Student: This site on L-dopachrome isomerase, from Cucujiformia, mixes aromatic and aliphatic side chains with charged groups and exposed backbone. How does a binder cover the greasy parts without stranding the polar ones? Mine is a nanobody of 117 residues, numbered sequentially rather than by an antibody scheme.

Target: MPYFCLETNVPDEKIPADLPAKLCEVMAESSAKPLDVCCASVTGGVKMSWGGNNEPAALATFVGLAAIGVIGVEENKKHTKAFTDYLTKSIGIRADRIYITFIDAKTSGLGSKGTTYHEIYGF

Starting nanobody: EVQLVESGGGLVQPGGSLTLSCAASGFTISGYLLAWYRQAPGKKRELVAFIDSDGGTNYMDSVKGRFTISRDNAKNSVYLQMNSLRAEDTAVYYCAAIWLSYISLSWGQGTLVTVSS

The predicted pose of the binder on its target:
């Protein structure tokens, strides 16, 4: 269930083809969750301005569930370090030009298999 | 193979107490959300309580203050302490492991609780 969406102005041709798969590995380790429940997407070549310039930058969203220990004050610190370190290494974005938004989706806020988590679980 | 085995059901007088136990095998309960559901005759199965991976709990309104869910990760077990039992608590009680990452759950076979004079 945890998933990570990355938008960046780094050109698509500069983004490793396996970056989404590698971000799933980072996520699985930092979340202590199986790799097969992790999802990541990467959009490169985005028209993006940060601080009035077009230097490399990234805007990301990490969606997870606090109820299974993925989202929280300490957890998000760990995720931020892991994703920032990897993105700096892999696509050359400075740490101070990466934003990650963390969302605790709740069971009423997640749909899969044609229904909601709330409908299946009753909470 | 994931298995959940409930025990501790039985016949009890109104106002009495019971402790339900659920022993899990085939997986380690730490990191997962566990729940008790119940189904009374002629009614749909309903959530009674759940306990998250950090020990946070939630209860249906009619059992708040009377029931306590707990987990023992070392014994791979989850419990439901039921106090001040009422006739409307009569049901088959099911232990469930909730697989939020996979949007699924695993059930036990259930244990019958009868509250009657």
């Amino acid at each position: 269930m945890p998933y990570f969406c990355l938008e960046t102005n780094v050109p698509d041709e500069k983004i490793p083809a396996d970056l989404p798969a590698k971000l799933c590995e980072v996520m699985a380790e930092s979340s202590a969750k199986p790799l097969d429940v992790c999802c990541a997407s990467v959009t490169g070549g985005v028209k993006m301005s940060w601080g009035g310039n077009n230097e490399p930058a990234a805007l990301a969203t990490f969606v997870g569930l606090a109820a299974i220990g993925v989202i929280g004050v300490e957890e998000n610190k760990k995720h931020t370090k892991a994703f920032t370190d990897y993105l700096t290494k892999s696509i050359g974005i400075r740490a101070d030009r990466i934003y990650i938004t963390f969302i605790d989706a709740k069971t009423s806020g997640l749909g899969s298999k044609g229904t909601t988590y709330h409908e299946i679980y009753g909470f | 193979e994931v298995q959940l085995v409930e025990s501790g059901g039985g016949l009890v007088q109104p106002g009495g107490s019971l402790t339900l136990s659920c022993a899990a095998s085939g997986f380690t309960i730490s990191g997962y959300l566990l729940a008790w559901y119940r189904q009374a005759p002629g009614k749909k199965r309903e959530l009674v309580a759940f306990i998250d991976s950090d020990g946070g709990t939630n209860y249906m309104d009619s059992v708040k203050g009377r029931f306590t869910i707990s987990r023992d990760n070392a014994k791979n077990s989850v419990y439901l302490q039921m106090n001040s039992l009422r006739a409307e608590d009569t049901a088959v009680y099911y232990c469930a492991a909730i697989w939020l990452s996979y949007i699924s759950l695993s059930w036990g076979q259930g244990t019958l609780v009868t509250v009657s004079s």

Tutor: Every structure and outcome here is computed, and none is measured. At the start, the binder's Leu33, Leu47, Phe50 and Ile98 gather around target Phe123, while its Tyr37, Ile98, Leu100 and Leu105 lie against target Tyr121. Its CDR3 loop also uses its backbone to hydrogen-bond to target Lys113, Tyr117 and Tyr121.

Student: Could Gly31 to Tyr with Ser53 to Trp strengthen binding?

Tutor: No, predicted binding stays about level, so the starting design remains the current lead. Gly31 in CDR1 only grazes target Lys33 and Ile68, and Ser53 in CDR2 skims the target's Ala67 to Gly69. Large rings could add contact there, but the variant has no dependable pose to show any.

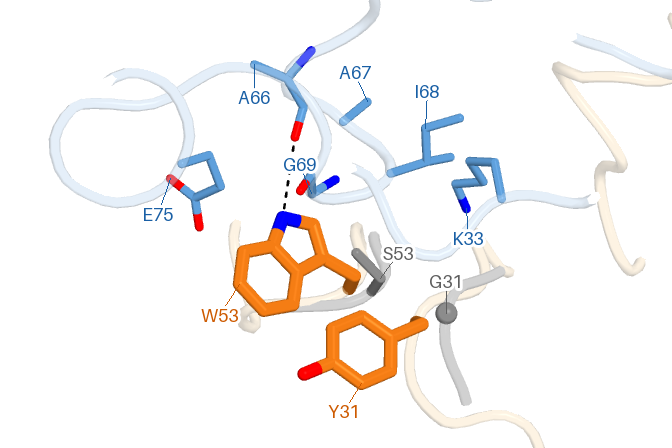
Gly31 to Tyr and Ser53 to Trp near target Lys33, Ala67 and Ile68, with old side chains gray, new ones orange and target residues blue. Here and below, any dashes link polar atoms that lie close in one sampled model; the description keeps to bonds found in a majority of the models.

Student: Is Leu105 to Asn a gain, a loss or neutral?

Tutor: A predicted loss. Leu105 in CDR3 rests against target Tyr121. Asparagine is similar in size but polar, so it may cover that ring poorly, though its placement is uncertain.

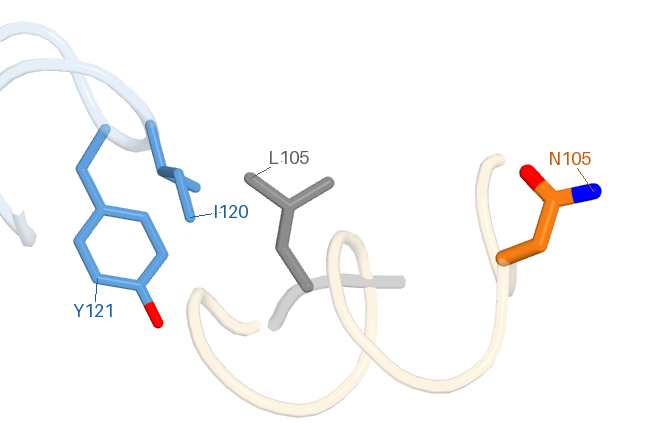
Leu105 to Asn, overlaid on the earlier pose, with target Ile120 and Tyr121.

Student: How does binding shift, if at all, with Phe50 to Ala and Ser104 to Met?

Tutor: It is predicted to shift downward. Phe50 in CDR2 meets target Phe123, and the backbone of Ser104 in CDR3 hydrogen-bonds to target Tyr121. Alanine removes nonpolar surface while methionine adds bulk. Either could hurt, and the new contacts are unresolved.

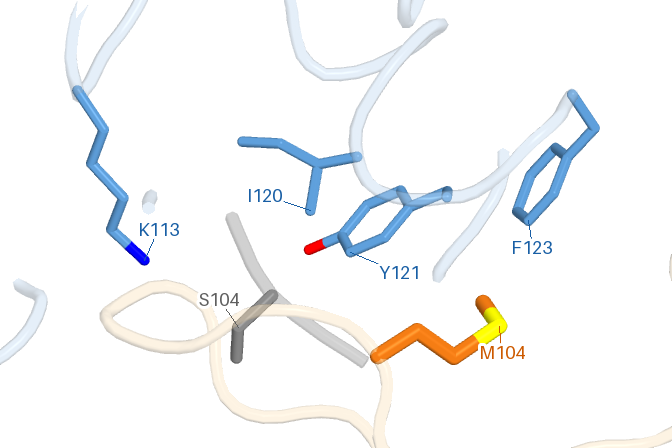
Ser104 to Met with target Lys113, Ile120, Tyr121 and Phe123.

Student: What happens when the binder carries Leu105 to Phe?

Tutor: Modelled binding deteriorates, and no reliable pose emerges. Since both asparagine and phenylalanine fall short of leucine beside target Tyr121, I infer that shape matters here as well as greasiness.

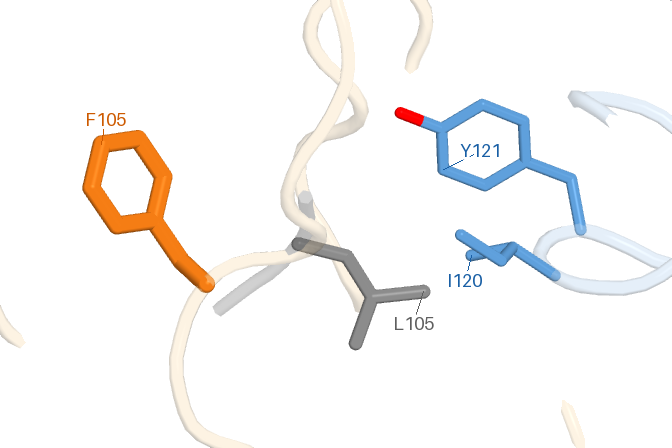
Leu105 to Phe, overlaid on the earlier pose, with target Ile120 and Tyr121.

Student: Does Asp52 to Thr with Ile98 to Leu raise, lower or preserve binding?

Tutor: It lowers it, in the prediction. Asp52 in CDR2 touches target Ala67, and Ile98 in CDR3 spans target Tyr121 and Phe123. One substitution removes a charge and the other moves a branch point, but their effects cannot be separated and the resulting pose is unclear.

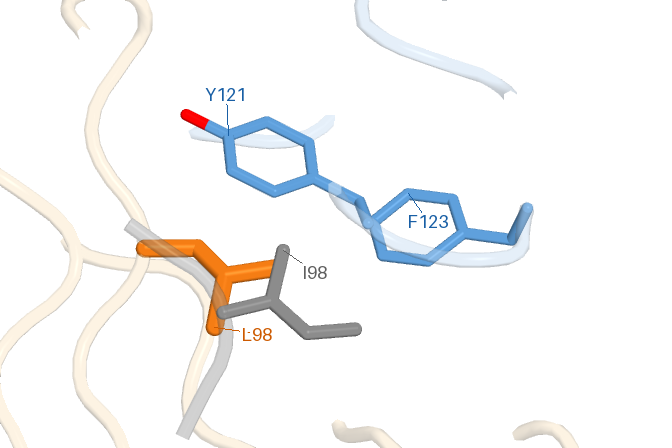
Ile98 to Leu with target Tyr121 and Phe123.

Student: Would Ile98 to Gln make the binder better?

Tutor: Probably not; it is predicted to be worse. Glutamine cannot be placed with confidence, but it brings a polar amide to a spot where isoleucine touches target Tyr121 and Phe123. Burying an amide without hydrogen-bond partners is usually costly.

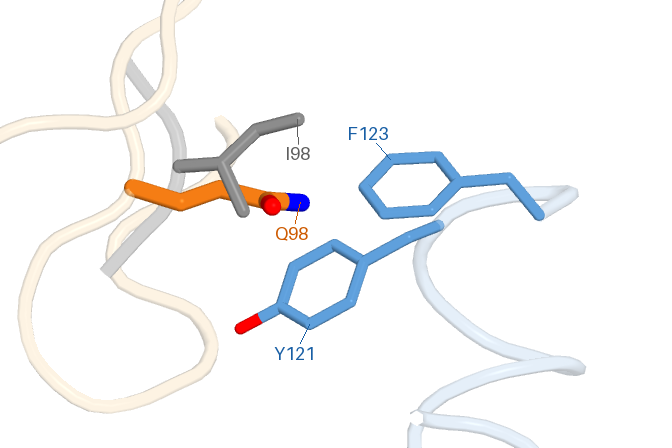
Ile98 to Gln, overlaid on the earlier pose, with target Tyr121 and Phe123.

Student: Could Ser104 to Gly boost binding?

Tutor: No, binding is expected to stay about level, and the current lead stands. Ser104 bonds to target Tyr121 through its backbone, which glycine also offers. That could explain the tolerance, although the pose is too uncertain to confirm that the bond survives.

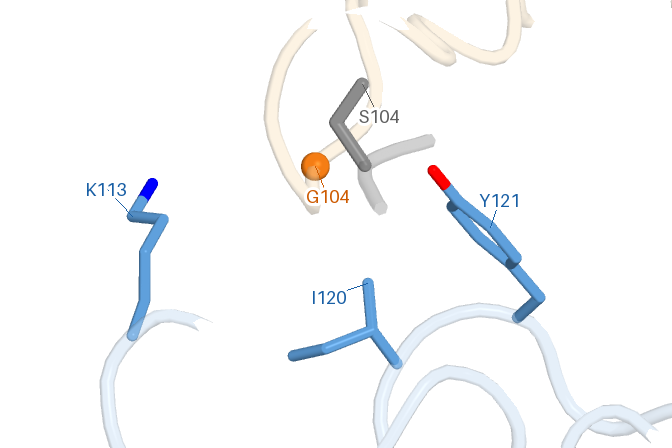
Ser104 to Gly with target Lys113, Ile120 and Tyr121.

Student: How would you label Asp52 to Glu, Leu100 to Ser and Tyr102 to Trp together?

Tutor: As a computed loss. In CDR3, Leu100 nestles among target Leu65, Ile68, Tyr117 and Tyr121, while Tyr102 hydrogen-bonds to target Asp36. Serine gives up hydrophobic bulk, tryptophan lacks the hydroxyl, and glutamate lengthens the acid beside target Ala67. Any could contribute, and the new geometry is unknown.

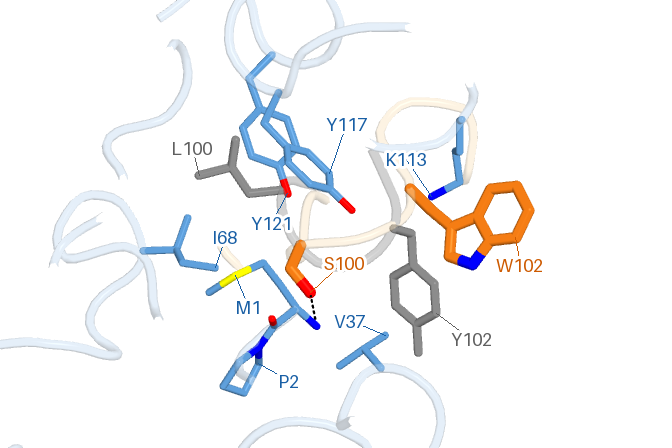
Leu100 to Ser and Tyr102 to Trp with target Val37, Ile68, Lys113, Tyr117 and Tyr121.

Student: Which way, if either, does Gly31 to Ala move binding?

Tutor: Downward, by prediction, with no trustworthy pose. Glycine's faint contact with target Lys33 and Ile68 doesn't explain it. Simple crowding is doubtful too, since the variant containing Tyr31 holds level.

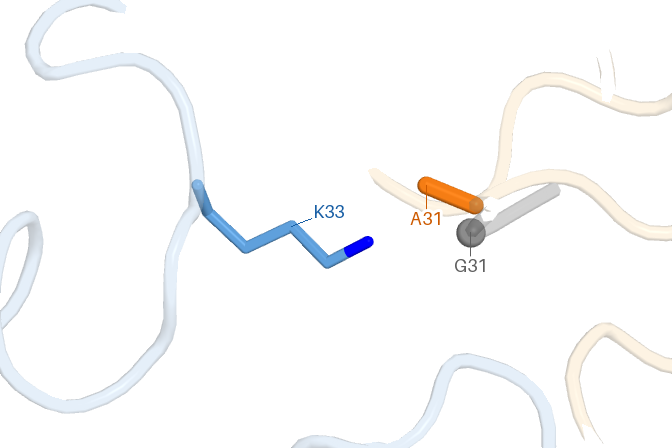
Gly31 to Ala, overlaid on the earlier pose, with target Lys33.

Student: What happens with Asp52 to Thr, Leu100 to Phe and Ser104 to Met?

Tutor: Predicted binding deteriorates. A rigid ring may fit poorly in leucine's place by target Ile68 and Tyr121, but no firm pose supports that. Thr52 and Met104 each appear in another losing variant, so blame stays open.

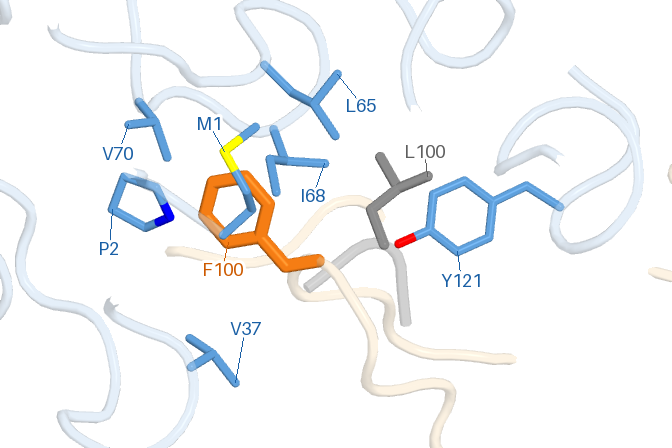
Leu100 to Phe with target Val37, Leu65, Ile68 and Tyr121.

Student: Does Gly31 to Leu with Ile103 to Tyr raise, lower or preserve binding?

Tutor: It is expected to lower it. Ile103 in CDR3 lies along target Ser112, Lys113 and Tyr117, where tyrosine might be too large. The variant's arrangement is unsettled, however, and position 31 could also be responsible.

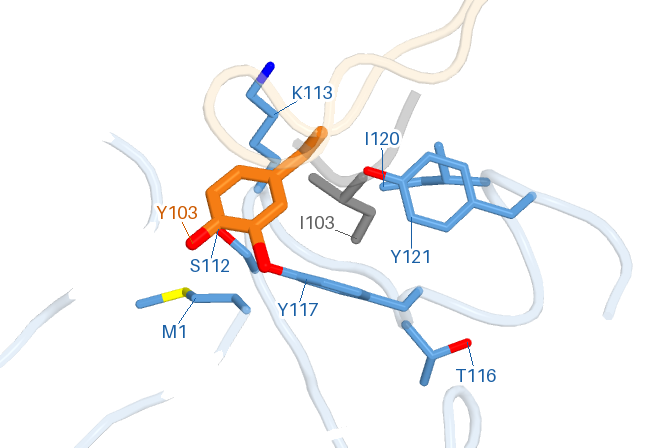
Ile103 to Tyr with target Ser112, Lys113, Tyr117 and Ile120.

Student: Would Leu33 to Phe, Phe50 to Trp and Leu100 to Tyr make a better binder?

Tutor: Probably not; the prediction is worse. Leu33 in CDR1 and Phe50 both touch target Phe123, and Leu100 sits in a largely hydrophobic patch. Enlarging them all may overfill the interface, though there is no convincing pose to check.

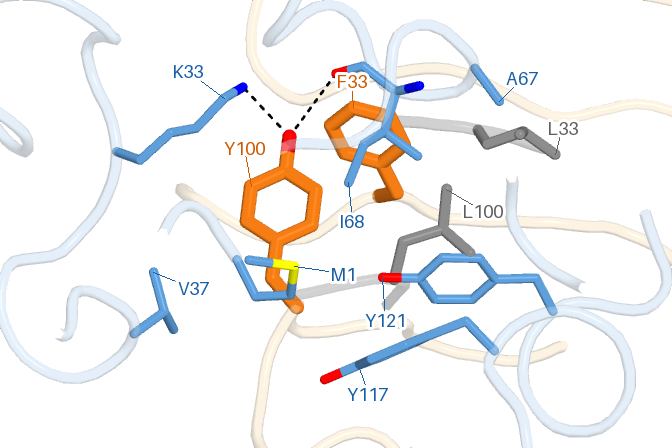
Leu100 to Tyr and Leu33 to Phe with target Lys33, Ile68, Tyr117 and Tyr121.

Student: Could Phe50 to Leu strengthen binding?

Tutor: Yes, it is predicted to, and this variant becomes the current lead. Leu50 still meets target Phe123, but the pose shifts. Binder Asn58 gains a hydrogen bond to the backbone of target Ala67, and binder Ser101 gains one to target Asp36. Meanwhile binder Leu33 leaves target Phe123, and Leu100 stops pressing against target Leu65 and Tyr117. A smaller side chain that remains hydrophobic may let the nanobody settle differently.

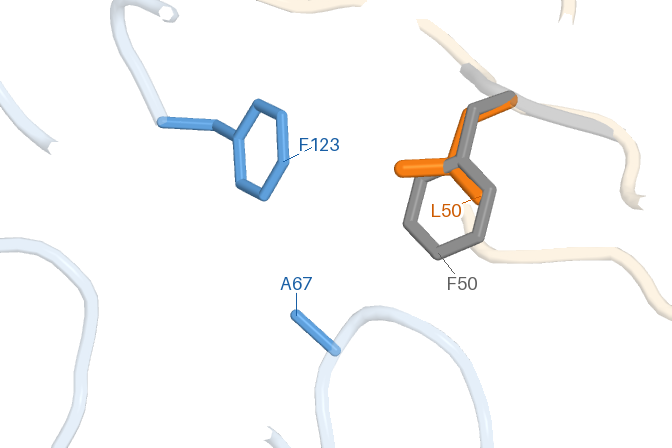
Phe50 to Leu, with the old binder overlaid on the new pose, beside target Ala67 and Phe123.

Student: On that lead, are Ile98 to Leu, Tyr102 to Glu and Ile103 to Leu a gain, a loss or neutral?

Tutor: A large predicted gain, and all three join Leu50 in the current lead. In the shifted pose Ile98 reaches only target Tyr121, whereas Leu98 also reaches Phe123. Leu103 keeps isoleucine's contact with target Lys113, Tyr117 and Tyr121 and adds Ser112, Thr115 and Ile120. Positions 102 and 103 lose their backbone hydrogen bonds to target Lys113, which Glu102 merely brushes. Elsewhere, target Tyr121 gains contact with binder Leu100 and a hydrogen bond to the backbone of Ser104.

Better nonpolar fit is a plausible cause, but no substitution is isolated. Leu98 also occurs in an earlier losing variant, so its companions may matter.

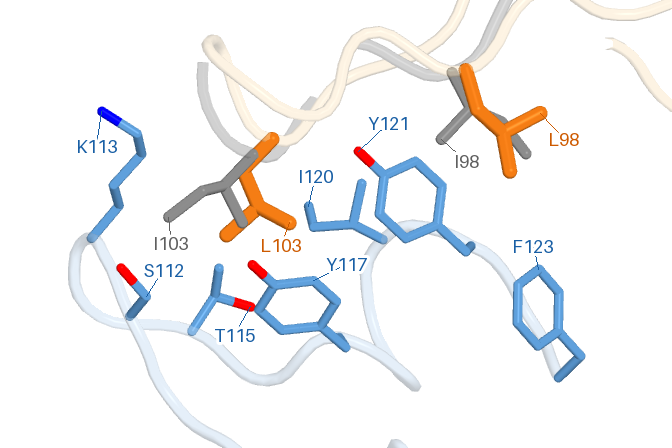
Ile103 to Leu and Ile98 to Leu with target Lys113, Tyr117, Ile120, Tyr121 and Phe123.

Student: How does binding shift, if at all, with Asp52 to Trp and Glu102 to Lys?

Tutor: It shifts far downward in the prediction. In the current lead, Asp52 forms a salt bridge with target Lys33. Tryptophan instead lies against target Ala67 and Phe123, while Lys102 touches target Val37 and bonds through its backbone to Lys113. The pose moves: binder Leu33 and Leu100 pick up target Phe123, but Leu33 and Leu50 leave target Ile68, and Asn58 loses its hydrogen bond. The new contacts apparently fail to repay those losses.

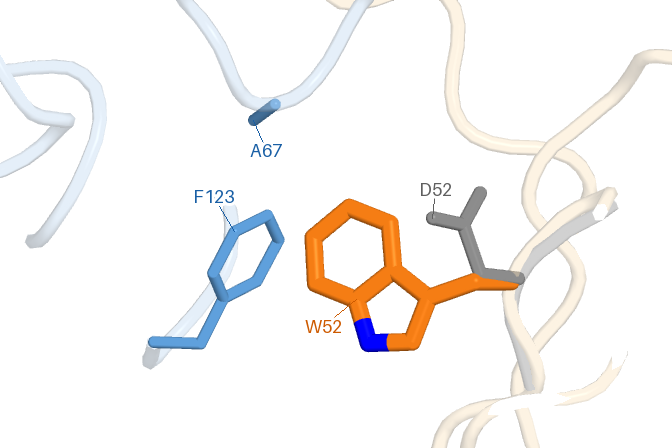
Asp52 to Trp, with the old binder overlaid on the new pose, beside target Ala67 and Phe123.

Student: What happens when the binder carries Ser53 to Glu and Leu105 to Ile?

Tutor: Modelled binding improves, and both enter the current lead. Ser53 hardly reaches target Ala32, whereas Glu53 lies along target Lys33 and forms a salt bridge with it, as binder Asp52 loses its own. Ile105 keeps leucine's contact with target Tyr121. The longer acid may meet the lysine more comfortably, though isoleucine's shape could contribute too.

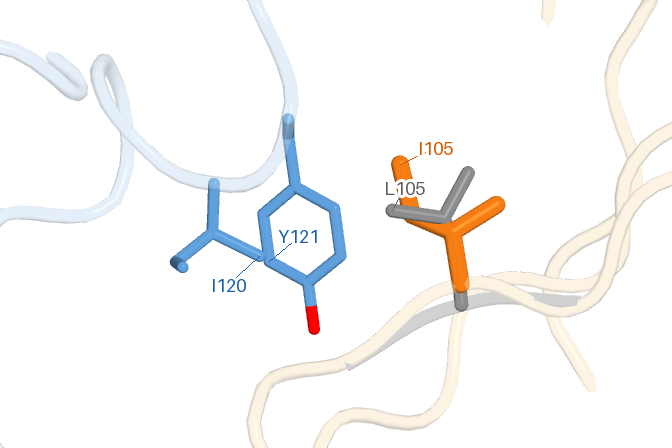
Leu105 to Ile with target Ile120 and Tyr121.

Student: Do Leu50 to Phe, Asp54 to Gly and Asn58 to Gln raise, lower or preserve binding?

Tutor: They lower predicted binding sharply, so none of these CDR2 substitutions is kept. Phe50 touches target Ile68 and Phe123 as leucine does, Gly54 loses a faint contact with target Ala32, and Gln58 bonds to the backbone of target Ala66 as well as Ala67. Binder Tyr37 gains contact with target Tyr121, while Glu53 no longer lies snugly along target Lys33. These modest changes don't explain so large a drop.

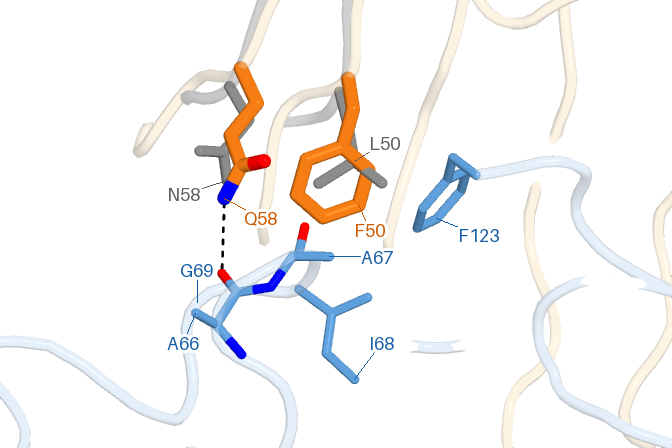
Leu50 to Phe and Asn58 to Gln with target Ala66, Ala67, Ile68 and Phe123.

Student: Would Leu33 to Ile make the binder better?

Tutor: Probably not; the prediction is about unchanged, and Leu33 stays. Either side chain rests against target Ile68, suggesting that this contact tolerates different branching.

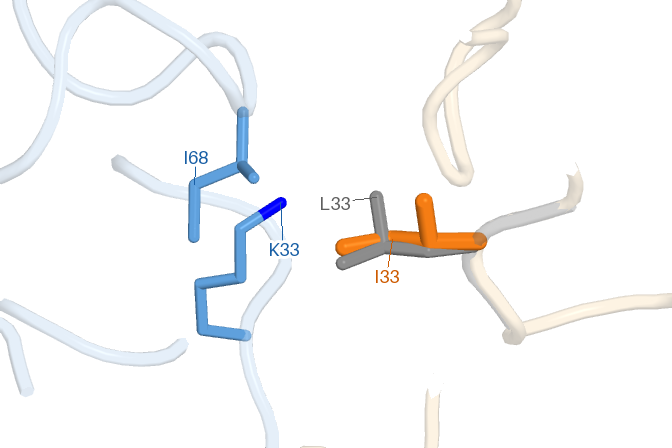
Leu33 to Ile with target Lys33 and Ile68.

Student: Which design comes out best overall?

Tutor: The current lead, carrying Phe50 to Leu, Ser53 to Glu, Ile98 to Leu, Tyr102 to Glu, Ile103 to Leu and Leu105 to Ile. It is predicted to bind far better than the start, and its interface is modelled with confidence.

Final nanobody: EVQLVESGGGLVQPGGSLTLSCAASGFTISGYLLAWYRQAPGKKRELVALIDEDGGTNYMDSVKGRFTISRDNAKNSVYLQMNSLRAEDTAVYYCAALWLSELSISWGQGTLVTVSS

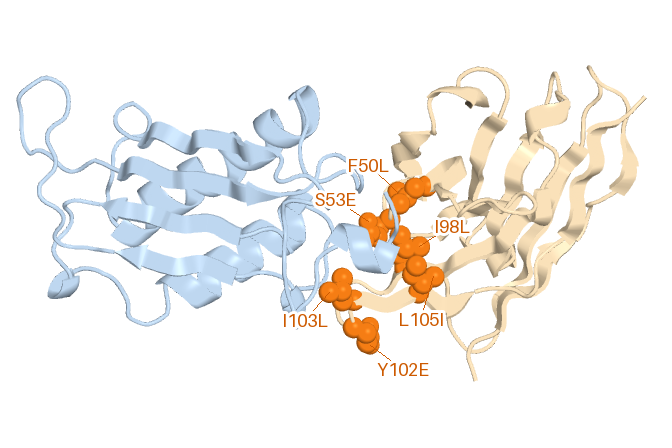
The whole final complex, with the target pale blue, the binder pale orange and side chains that differ from the start as orange spheres.

Student: So what does this target want from a binder?

Tutor: The predictions favor medium-sized aliphatic side chains against its rings and nonpolar patches. Binder Leu47, Leu50 and Leu98 surround target Phe123, while Leu33, Leu50 and Leu100 cover target Ile68. Binder Leu98, Leu100, Leu103 and Ile105 meet target Tyr121, with Leu103 extending to Tyr117 and Ile120. Of the retained substitutions, only Leu50 shows its benefit alone.

Around that core, they favor polar partners: binder Glu53 for target Lys33, Ser101 for target Asp36, and Asn58 for the backbone of target Ala67. Framework Tyr37 and the backbones of binder Trp99 and Ser104 hydrogen-bond to target Tyr121.

They disfavor polar amides at binder positions 98 and 105, phenylalanine at 105 and alanine at 31, and they prefer leucine to phenylalanine at 50. Aromatics at 52, 100 and 103 also look risky, though that evidence comes only from combined substitutions.